# Changes to a minibinder against a Planctomycetia AAA-type ATPase

The target was an ATPase AAA-type core domain-containing protein from Planctomycetia.

Target sequence: MESSQIKTSLEKKQELLSHHVRLVAKKMSHSLLIYGAQGGMGKSRTVLQVLDEYGVDPVLINSHITPLALYGVLWQHREDSILFFDDVDSMFSSMPHLGLLRSALWGSPRIVTYNSSQLSNLPSSFEFTSRVIFAVNVIPKNDAFKAVLSRCDQFELSATNGEVIEMMRNLSSEGFHGVTPDECVEVIDYIESNAEDRQLSLRLLGPSLRKLKYAHEEGIDWRPLIKSQLSSLGRKQVATKRLDNKSADAKVMKQAIEKHPESPADQQTFFCNTTGKSRASFFRARQRYLKMQEESE

Starting binder sequence: SLRDEELIFDFLLSILFGDEEGRFRLRIDGNKLILVVNVNDDDADDVELFLRFQRRRFDESGDGEFEIIVRR

Backbone model:
Amino acid sequence: MESSQIKTSLEKKQELLSHHVRLVAKKMSHSLLIYGAQGGMGKSRTVLQVLDEYGVDPVLINSHITPLALYGVLWQHREDSILFFDDVDSMFSSMPHLGLLRSALWGSPRIVTYNSSQLSNLPSSFEFTSRVIFAVNVIPKNDAFKAVLSRCDQFELSATNGEVIEMMRNLSSEGFHGVTPDECVEVIDYIESNAEDRQLSLRLLGPSLRKLKYAHEEGIDWRPLIKSQLSSLGRKQVATKRLDNKSADAKVMKQAIEKHPESPADQQTFFCNTTGKSRASFFRARQRYLKMQEESE
Amino acid sequence: SLRDEELIFDFLLSILFGDEEGRFRLRIDGNKLILVVNVNDDDADDVELFLRFQRRRFDESGDGEFEIIVRR
């Protein structure tokens, strides 16, 4: 029994995904949506390998399919099957496709209908009792797809910042190229404390450790070198956060003007350093703030 | 099992490094789990650290042999 066999959160996340697929394979769930921004191959392999474990040969849809062809596939495999929709983003932007998928997933019973004069060997409606798995990279922001989402078990397949940080600690536990384990902890603690709402990547660790090593050799502070890297990362913002950003920007702009009332250049430096935003963002925030002050009089 | 290890490592590679075609390939050959790495970038510290992690995890499992093949 070894303490080094404690699994990381990412390893446990793979296990959890496998369990969600098993629920579908065992007919305990009729649908699963797997989504994530960071890759599709791990999703597909996990699904296929778990289904193979249960002797299931899924119906794979991984290329463009017309609405009529989709109706035909749903009819042909309407019972005792698993359909696996893998990387078919264009289908999820199509109202006819989404209508069919919504019907296949919702109701008691689930009735799929296609009203076209081109039906020659297909019924105009049928009950769909098979199971469905979707693997997508990005969730479309349309109401029809949202209706499909509400009928599915959902699993987000992405690395949270906490999971990335945990992996960084695990990877560097014995040091790295002359940086001691304690120094690695210092760097990782700094990254964690200064990440805020930015999406961290494992690619930050090696370069950050090298920055610490360089800074020690030169007798300077390593923290600003890493902070610059972190400032260049994209933020994980949503619509609600964008509303909050405008209010937060106004607060920072107020501070910038109070600290540097005679220097727009110093205001810009303060604002951009504090918010991590561009020059253009500064000028827009300043204009909004000054206009707001005029209107309050 | 080697199959369980292959699934876990493939998942970690995908989620941590993305789905870059041809950069990483895992396969099972007998009692070996083989990772093929196509080297187009000499400064990939993150890859080096992760390969060290994978070898440690595999050695702890005792399920067989782990081999890394580097291609150019």

All structures and binding changes described here were computed predictions, not experimental observations.

## Trial 1: F50L

Swapping in F50L gave a far stronger predicted binder than the starting design. In the binder's second helix, Phe50 had only grazed target Leu171, whereas the smaller Leu50 packed against it, suggesting a better hydrophobic fit. The first helix also rearranged its contacts: binder Asp4 gained a salt bridge to target Arg22, for example, while binder Leu12 left target Leu10. The benefit therefore need not have been purely local. This variant became the parent, the best design so far and the basis for further changes.

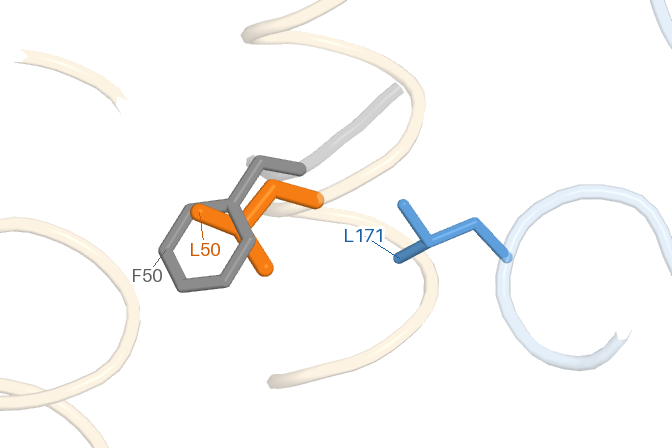
F50L beside target Leu171, with the old side chain gray, the new one orange and the target blue. Each close-up shows one of several predicted models, with close polar atoms joined by dashes; the text follows the consensus of the predictions, so the two can differ.

## Trial 2: R3K

R3K probably left the binder holding the target far less tightly, according to the prediction. Arg3, early in the binder's first helix, had formed a salt bridge with target Asp52, but Lys3 merely brushed target Gln49. The binder shifted, and its Asp4 lost the bridge to target Arg22. Since the charge was conserved, arginine's longer reach and broad guanidinium group may have mattered.

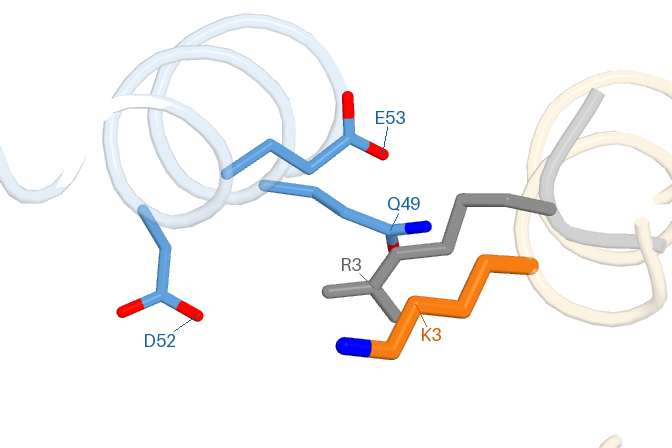
R3K with target Gln49, Asp52 and Glu53.

## Trial 3: D10S/I15E/L50F

Under D10S/I15E/L50F, modelled binding deteriorated sharply versus the parent. In the binder's first helix, Ser10 replaced a salt bridge to target Arg45 with a hydrogen bond. Binder Ile15 had nestled against target Leu10, Met41 and Leu202; the charged Glu15 instead hydrogen-bonded to the backbone of target Ala159. L50F undid the earlier improvement. Each change could have contributed.

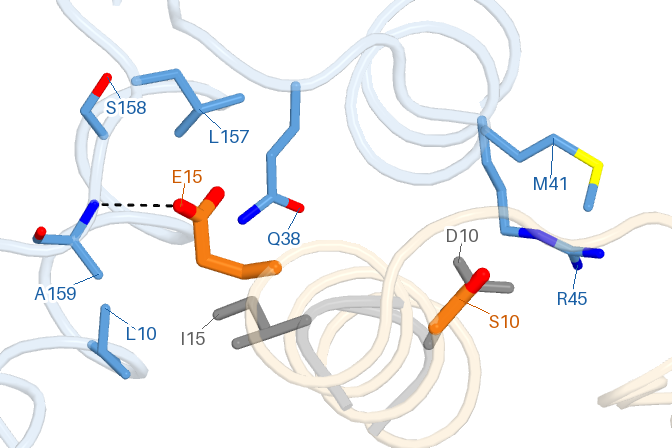
I15E and D10S with target residues including Leu10, Met41, Arg45 and Ala159.

## Trial 4: R23K/D45L/L49F

For R23K/D45L/L49F, predicted binding was much lower, and the variant could not be placed reliably. In the parent, loop residue Arg23 lay near the likewise positive target Arg203. On the binder's second helix, Asp45 formed a salt bridge with target Arg210, and Leu49 rested against target Leu171, Phe176 and Leu205. Losing that charge pair or crowding that hydrophobic patch could have been costly.

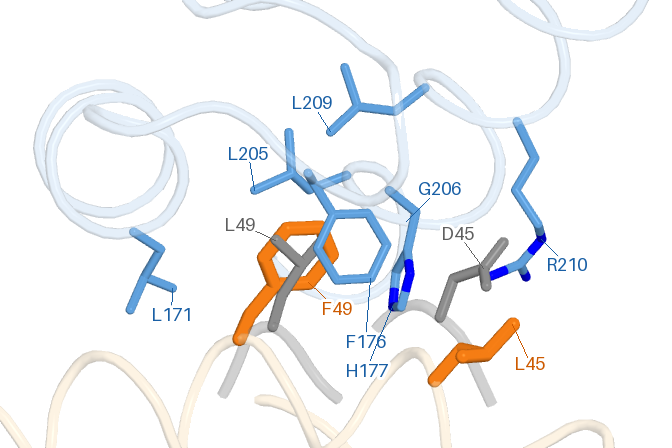
L49F and D45L with target residues including Leu171, Phe176, Leu205 and Arg210.

## Trial 5: L7K/I8T/D46S

The prediction marked L7K/I8T/D46S as affinity-enhancing. In the binder's first helix, Lys7 preserved leucine's packing against target Gln49 and Val50 and added a salt bridge to target Glu53, despite lying near target Arg22. Binder Thr8 stayed against target Glu11 and traded contact with target Glu15 for a hydrogen bond to target Gln14. In the second helix, binder Ser46 kept a hydrogen bond to the backbone of target Gly206 and added one to that of Arg203.

Polar side chains appeared to suit these polar surroundings, although no change was tested alone. All three were carried forward with F50L as the new parent.

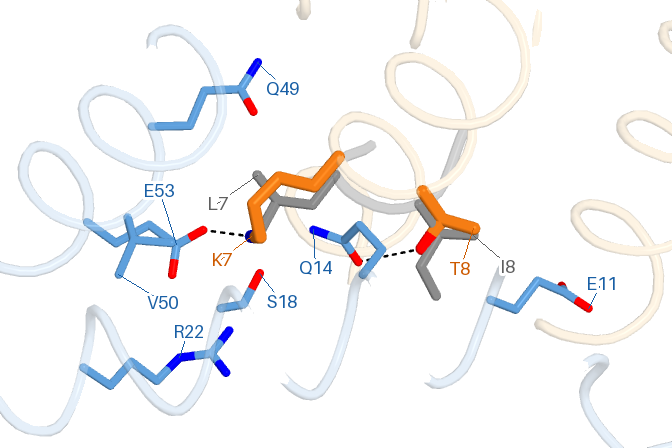
L7K and I8T with target residues including Glu11, Gln14, Gln49, Val50 and Glu53.

## Trial 6: D10E/E48K/R57A

With D10E/E48K/R57A in place, computed binding was far weaker than for the parent, and no dependable complex emerged. D10E lengthened the acid paired with target Arg45. In the second helix, E48K reversed the charge of a residue hydrogen-bonded to target His177, while R57A removed a side chain that had engaged target Glu11 and the Ile6 backbone. Their effects could not be separated.

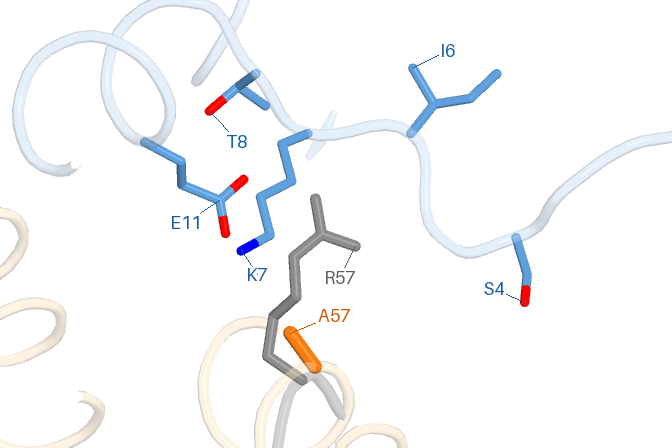
R57A laid onto the parent's pose, with target Ser4, Ile6, Lys7, Thr8 and Glu11.

## Trial 7: D42T/E48Y/L49Y

Introducing D42T/E48Y/L49Y was predicted to make a much weaker binder, whose position was uncertain. Binder loop residue Asp42 had only skimmed target Pro207, whereas binder Glu48 and Leu49 had both leaned on target Phe176. Adjacent tyrosines may have been too bulky there.

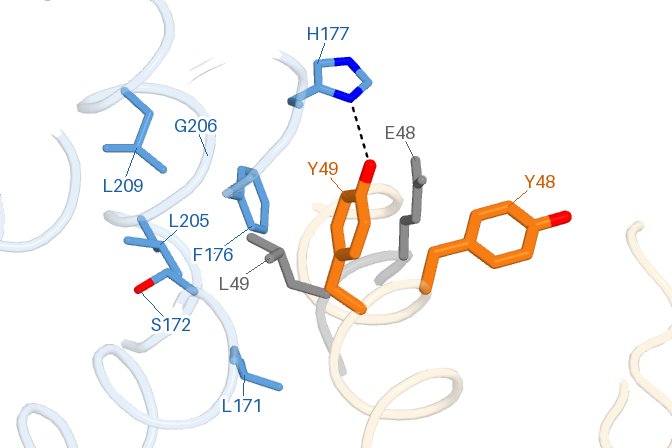
L49Y and E48Y with target residues including Leu171, Phe176, His177 and Leu205.

## Trial 8: F17D

F17D was expected to loosen binding greatly, and it yielded no trustworthy arrangement on the target. Phe17, in the binder's first helix, had made only glancing contact with target Arg203, so direct contacts did not explain the loss. The ring may instead have supported the binder's own fold, as a small charged group could not.

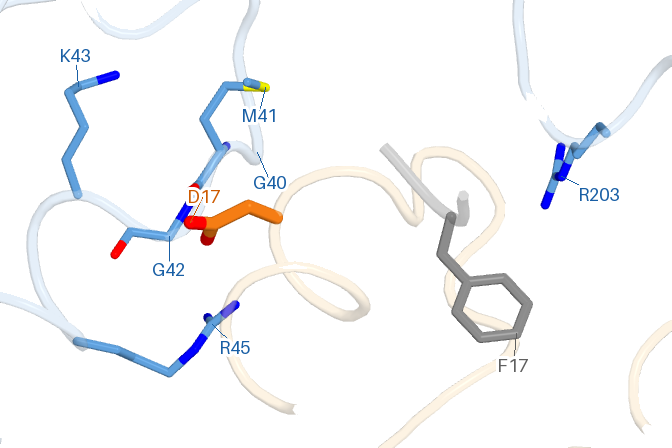
F17D laid onto the parent's pose, with target residues including Met41, Arg45 and Arg203.

## Trial 9: R3F/S14R/E20S

After R3F/S14R/E20S, predicted binding fell far below the parent's. Binder Phe3 could not maintain the salt bridge to target Asp52. Binder Arg14 still touched target Met41 but lacked serine's hydrogen bond to target Arg45. In the binder's loop, Ser20 gave up the bridge to target Arg203. Every change thus removed a polar interaction, plausibly adding to the loss.

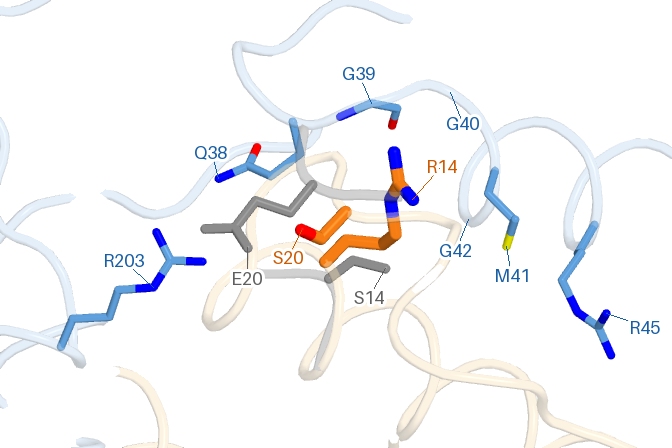
S14R and E20S with target residues including Met41, Arg45 and Arg203.

## Trial 10: F11I

For F11I, computed binding was far lower. Phe11, in the binder's first helix, had spanned target Leu10, Gln14, Met41 and Leu157; Ile11 reached only Gln14 and Met41. Hydrophobicity alone was apparently insufficient without the ring's size and shape.

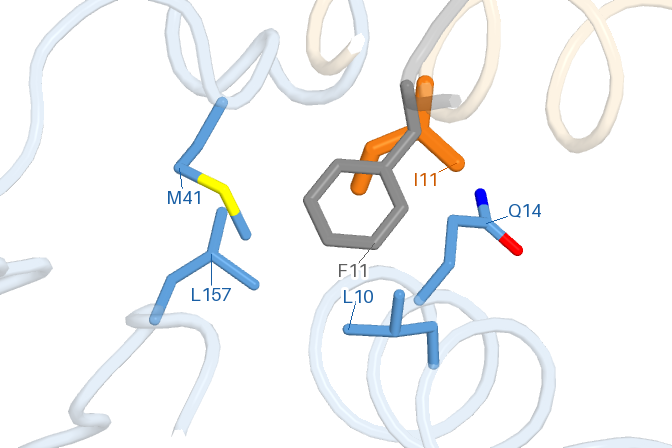
F11I with target Leu10, Gln14, Met41 and Leu157.

## Trial 11: F17M/D45G/L49N

F17M/D45G/L49N was modelled as strongly affinity-reducing, with no reliable binding geometry. Besides replacing binder Phe17, it removed the acid paired with target Arg210 and put a polar amide where leucine had met target Leu171, Phe176 and Leu205. Glycine might also have destabilized the binder's second helix.

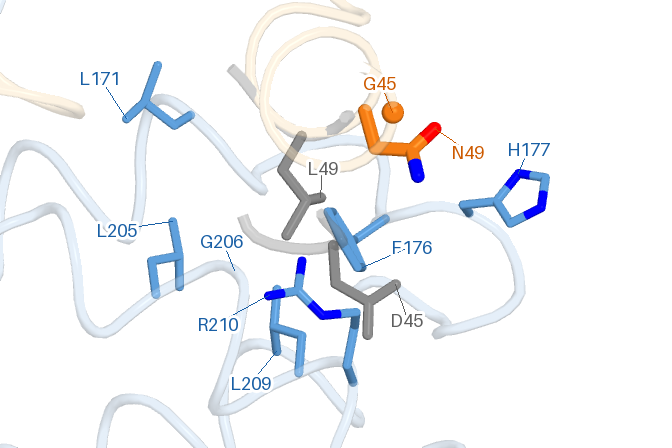
L49N and D45G with target residues including Leu171, Phe176, Leu205 and Arg210.

## Trial 12: D19G/E20V/R23Y

With D19G/E20V/R23Y in the binder's loop, predicted binding was much weaker than for the parent, and the new contacts were uncertain. Binder Asp19 had grazed target Gly39 and Gly40, while binder Glu20 and Arg23 had both faced target Arg203. Any relief from removing the repulsive arginine was apparently outweighed, perhaps by losing the glutamate's salt bridge or reshaping the loop.

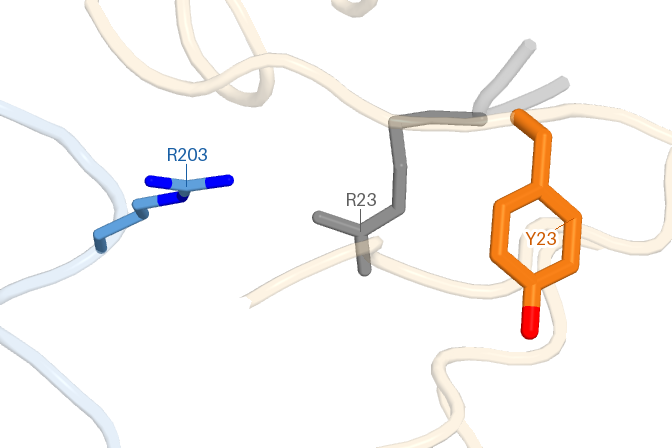
R23Y laid onto the parent's pose, with target Arg203.

## Trial 13: D19T

Swapping in D19T alone produced a far weaker predicted binder. Binder Thr19 lost even aspartate's faint contact with target Gly39 and Gly40. Elsewhere, hydrogen bonds from binder Ser14 to target Arg45 and from binder Arg52 to the target Leu171 backbone disappeared. The local contacts explained little, suggesting an indirect effect on how the binder sat.

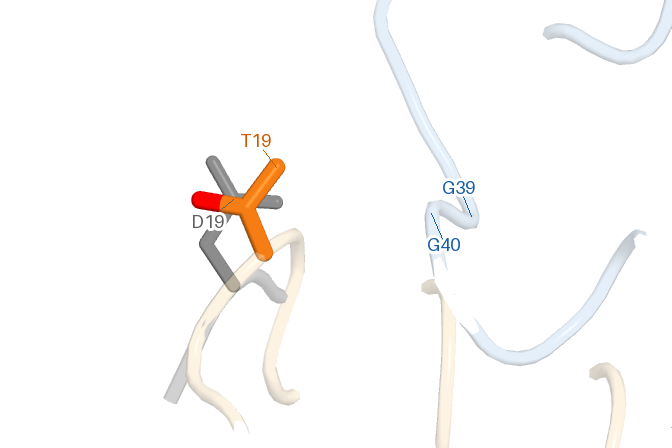
D19T with target Gly39 and Gly40.

## Trial 14: D10T/S46Q/R52T

D10T/S46Q/R52T probably left the binder attached less tightly, as modelled. Binder Thr10 hydrogen-bonded to target Gln49 but lost the salt bridge to target Arg45. Binder Gln46 kept its bond to the target Arg203 backbone and reached Pro207, but released Gly206. In the second helix, the short Thr52 lost arginine's hydrogen bonds to the target backbone at Leu171 and Gly175. The new contacts seemingly failed to compensate.

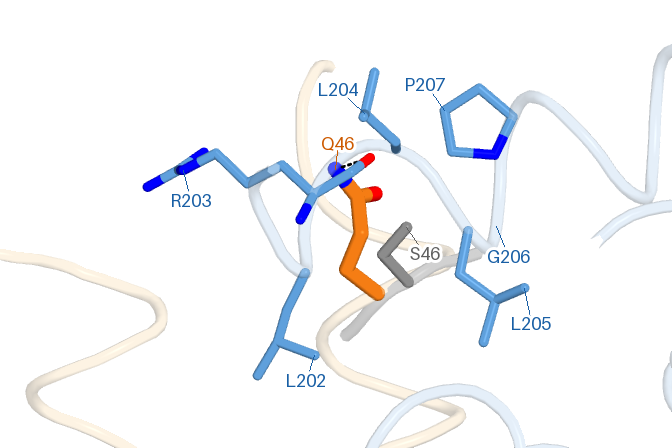
S46Q with target residues Leu202 through Pro207.

## Trial 15: D10I

With D10I, predicted binding deteriorated greatly versus the parent. Binder Ile10 still lay against target Arg45 but could not pair with its charge. Binder Ser14 also lost its hydrogen bond to that arginine, and binder Glu20 its bridge to target Arg203. This single change suggested that packing was no substitute for aspartate's salt bridge.

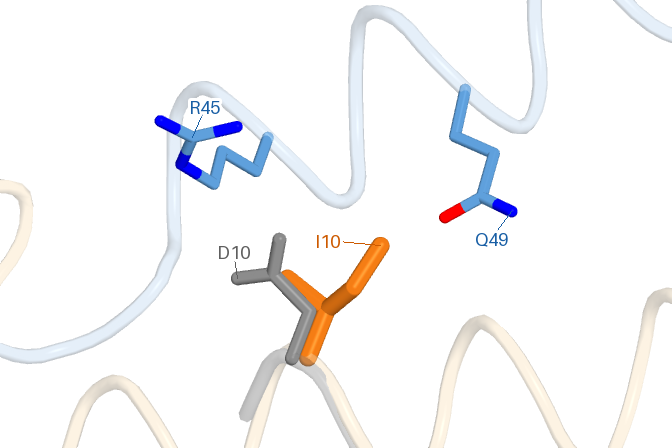
D10I with target Arg45 and Gln49.

## Trial 16: L49F

For L49F alone, predicted binding was lower. Binder Phe49 retained contact with target Leu171, Phe176 and Leu205 and also reached Ser172. However, nearby binder Ser46 lost its hydrogen bonds to the target backbone, and binder Ile15 left target Leu202. The larger ring may have gained contact at the expense of the surrounding fit.

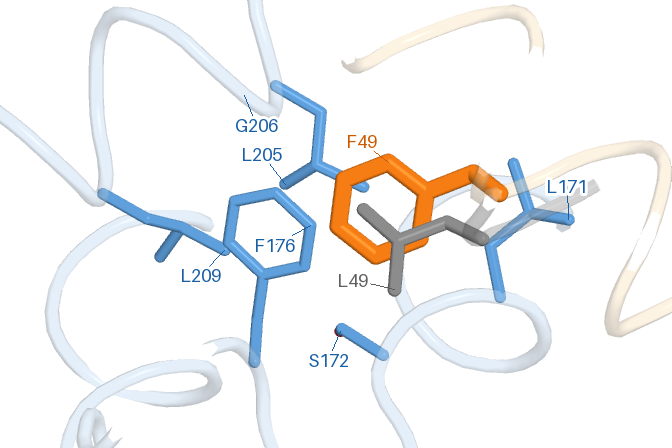
L49F with target Leu171, Ser172, Phe176, Leu205, Gly206 and Leu209.

## The resulting design

The best design came from trial 5 and carried L7K/I8T/D46S/F50L. It was predicted to bind far better than the starting design, with a confidently modelled interface.

Final sequence: SLRDEEKTFDFLLSILFGDEEGRFRLRIDGNKLILVVNVNDDDADSVELLLRFQRRRFDESGDGEFEIIVRR

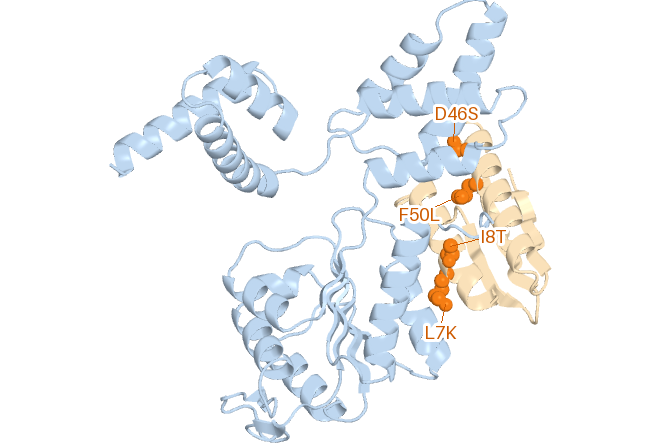
The whole final complex, with the target pale blue, the binder pale orange and the changed side chains as orange spheres.

## What the predictions favored

The predictions favored closely fitted hydrophobic side chains on both binder helices: an aromatic ring at position 11 and leucine at 49 and 50. Binder Ile15 also packed against the target, though it was never changed alone.

Around these, they favored complementary charges, most clearly binder Arg3 against target Asp52 and binder Asp10 against target Arg45. Support came only from combined changes for the binder's acids at 20, 45 and 48, long basic side chains at 7, 52 and 57, and small hydroxyl-bearing ones at 8 and 46.

They disfavored lysine at binder position 3, isoleucine at 10 or 11, and aromatic bulk at 49 or 50. They also favored keeping binder Phe17 and Asp19, whose replacement was costly even though both scarcely met the target.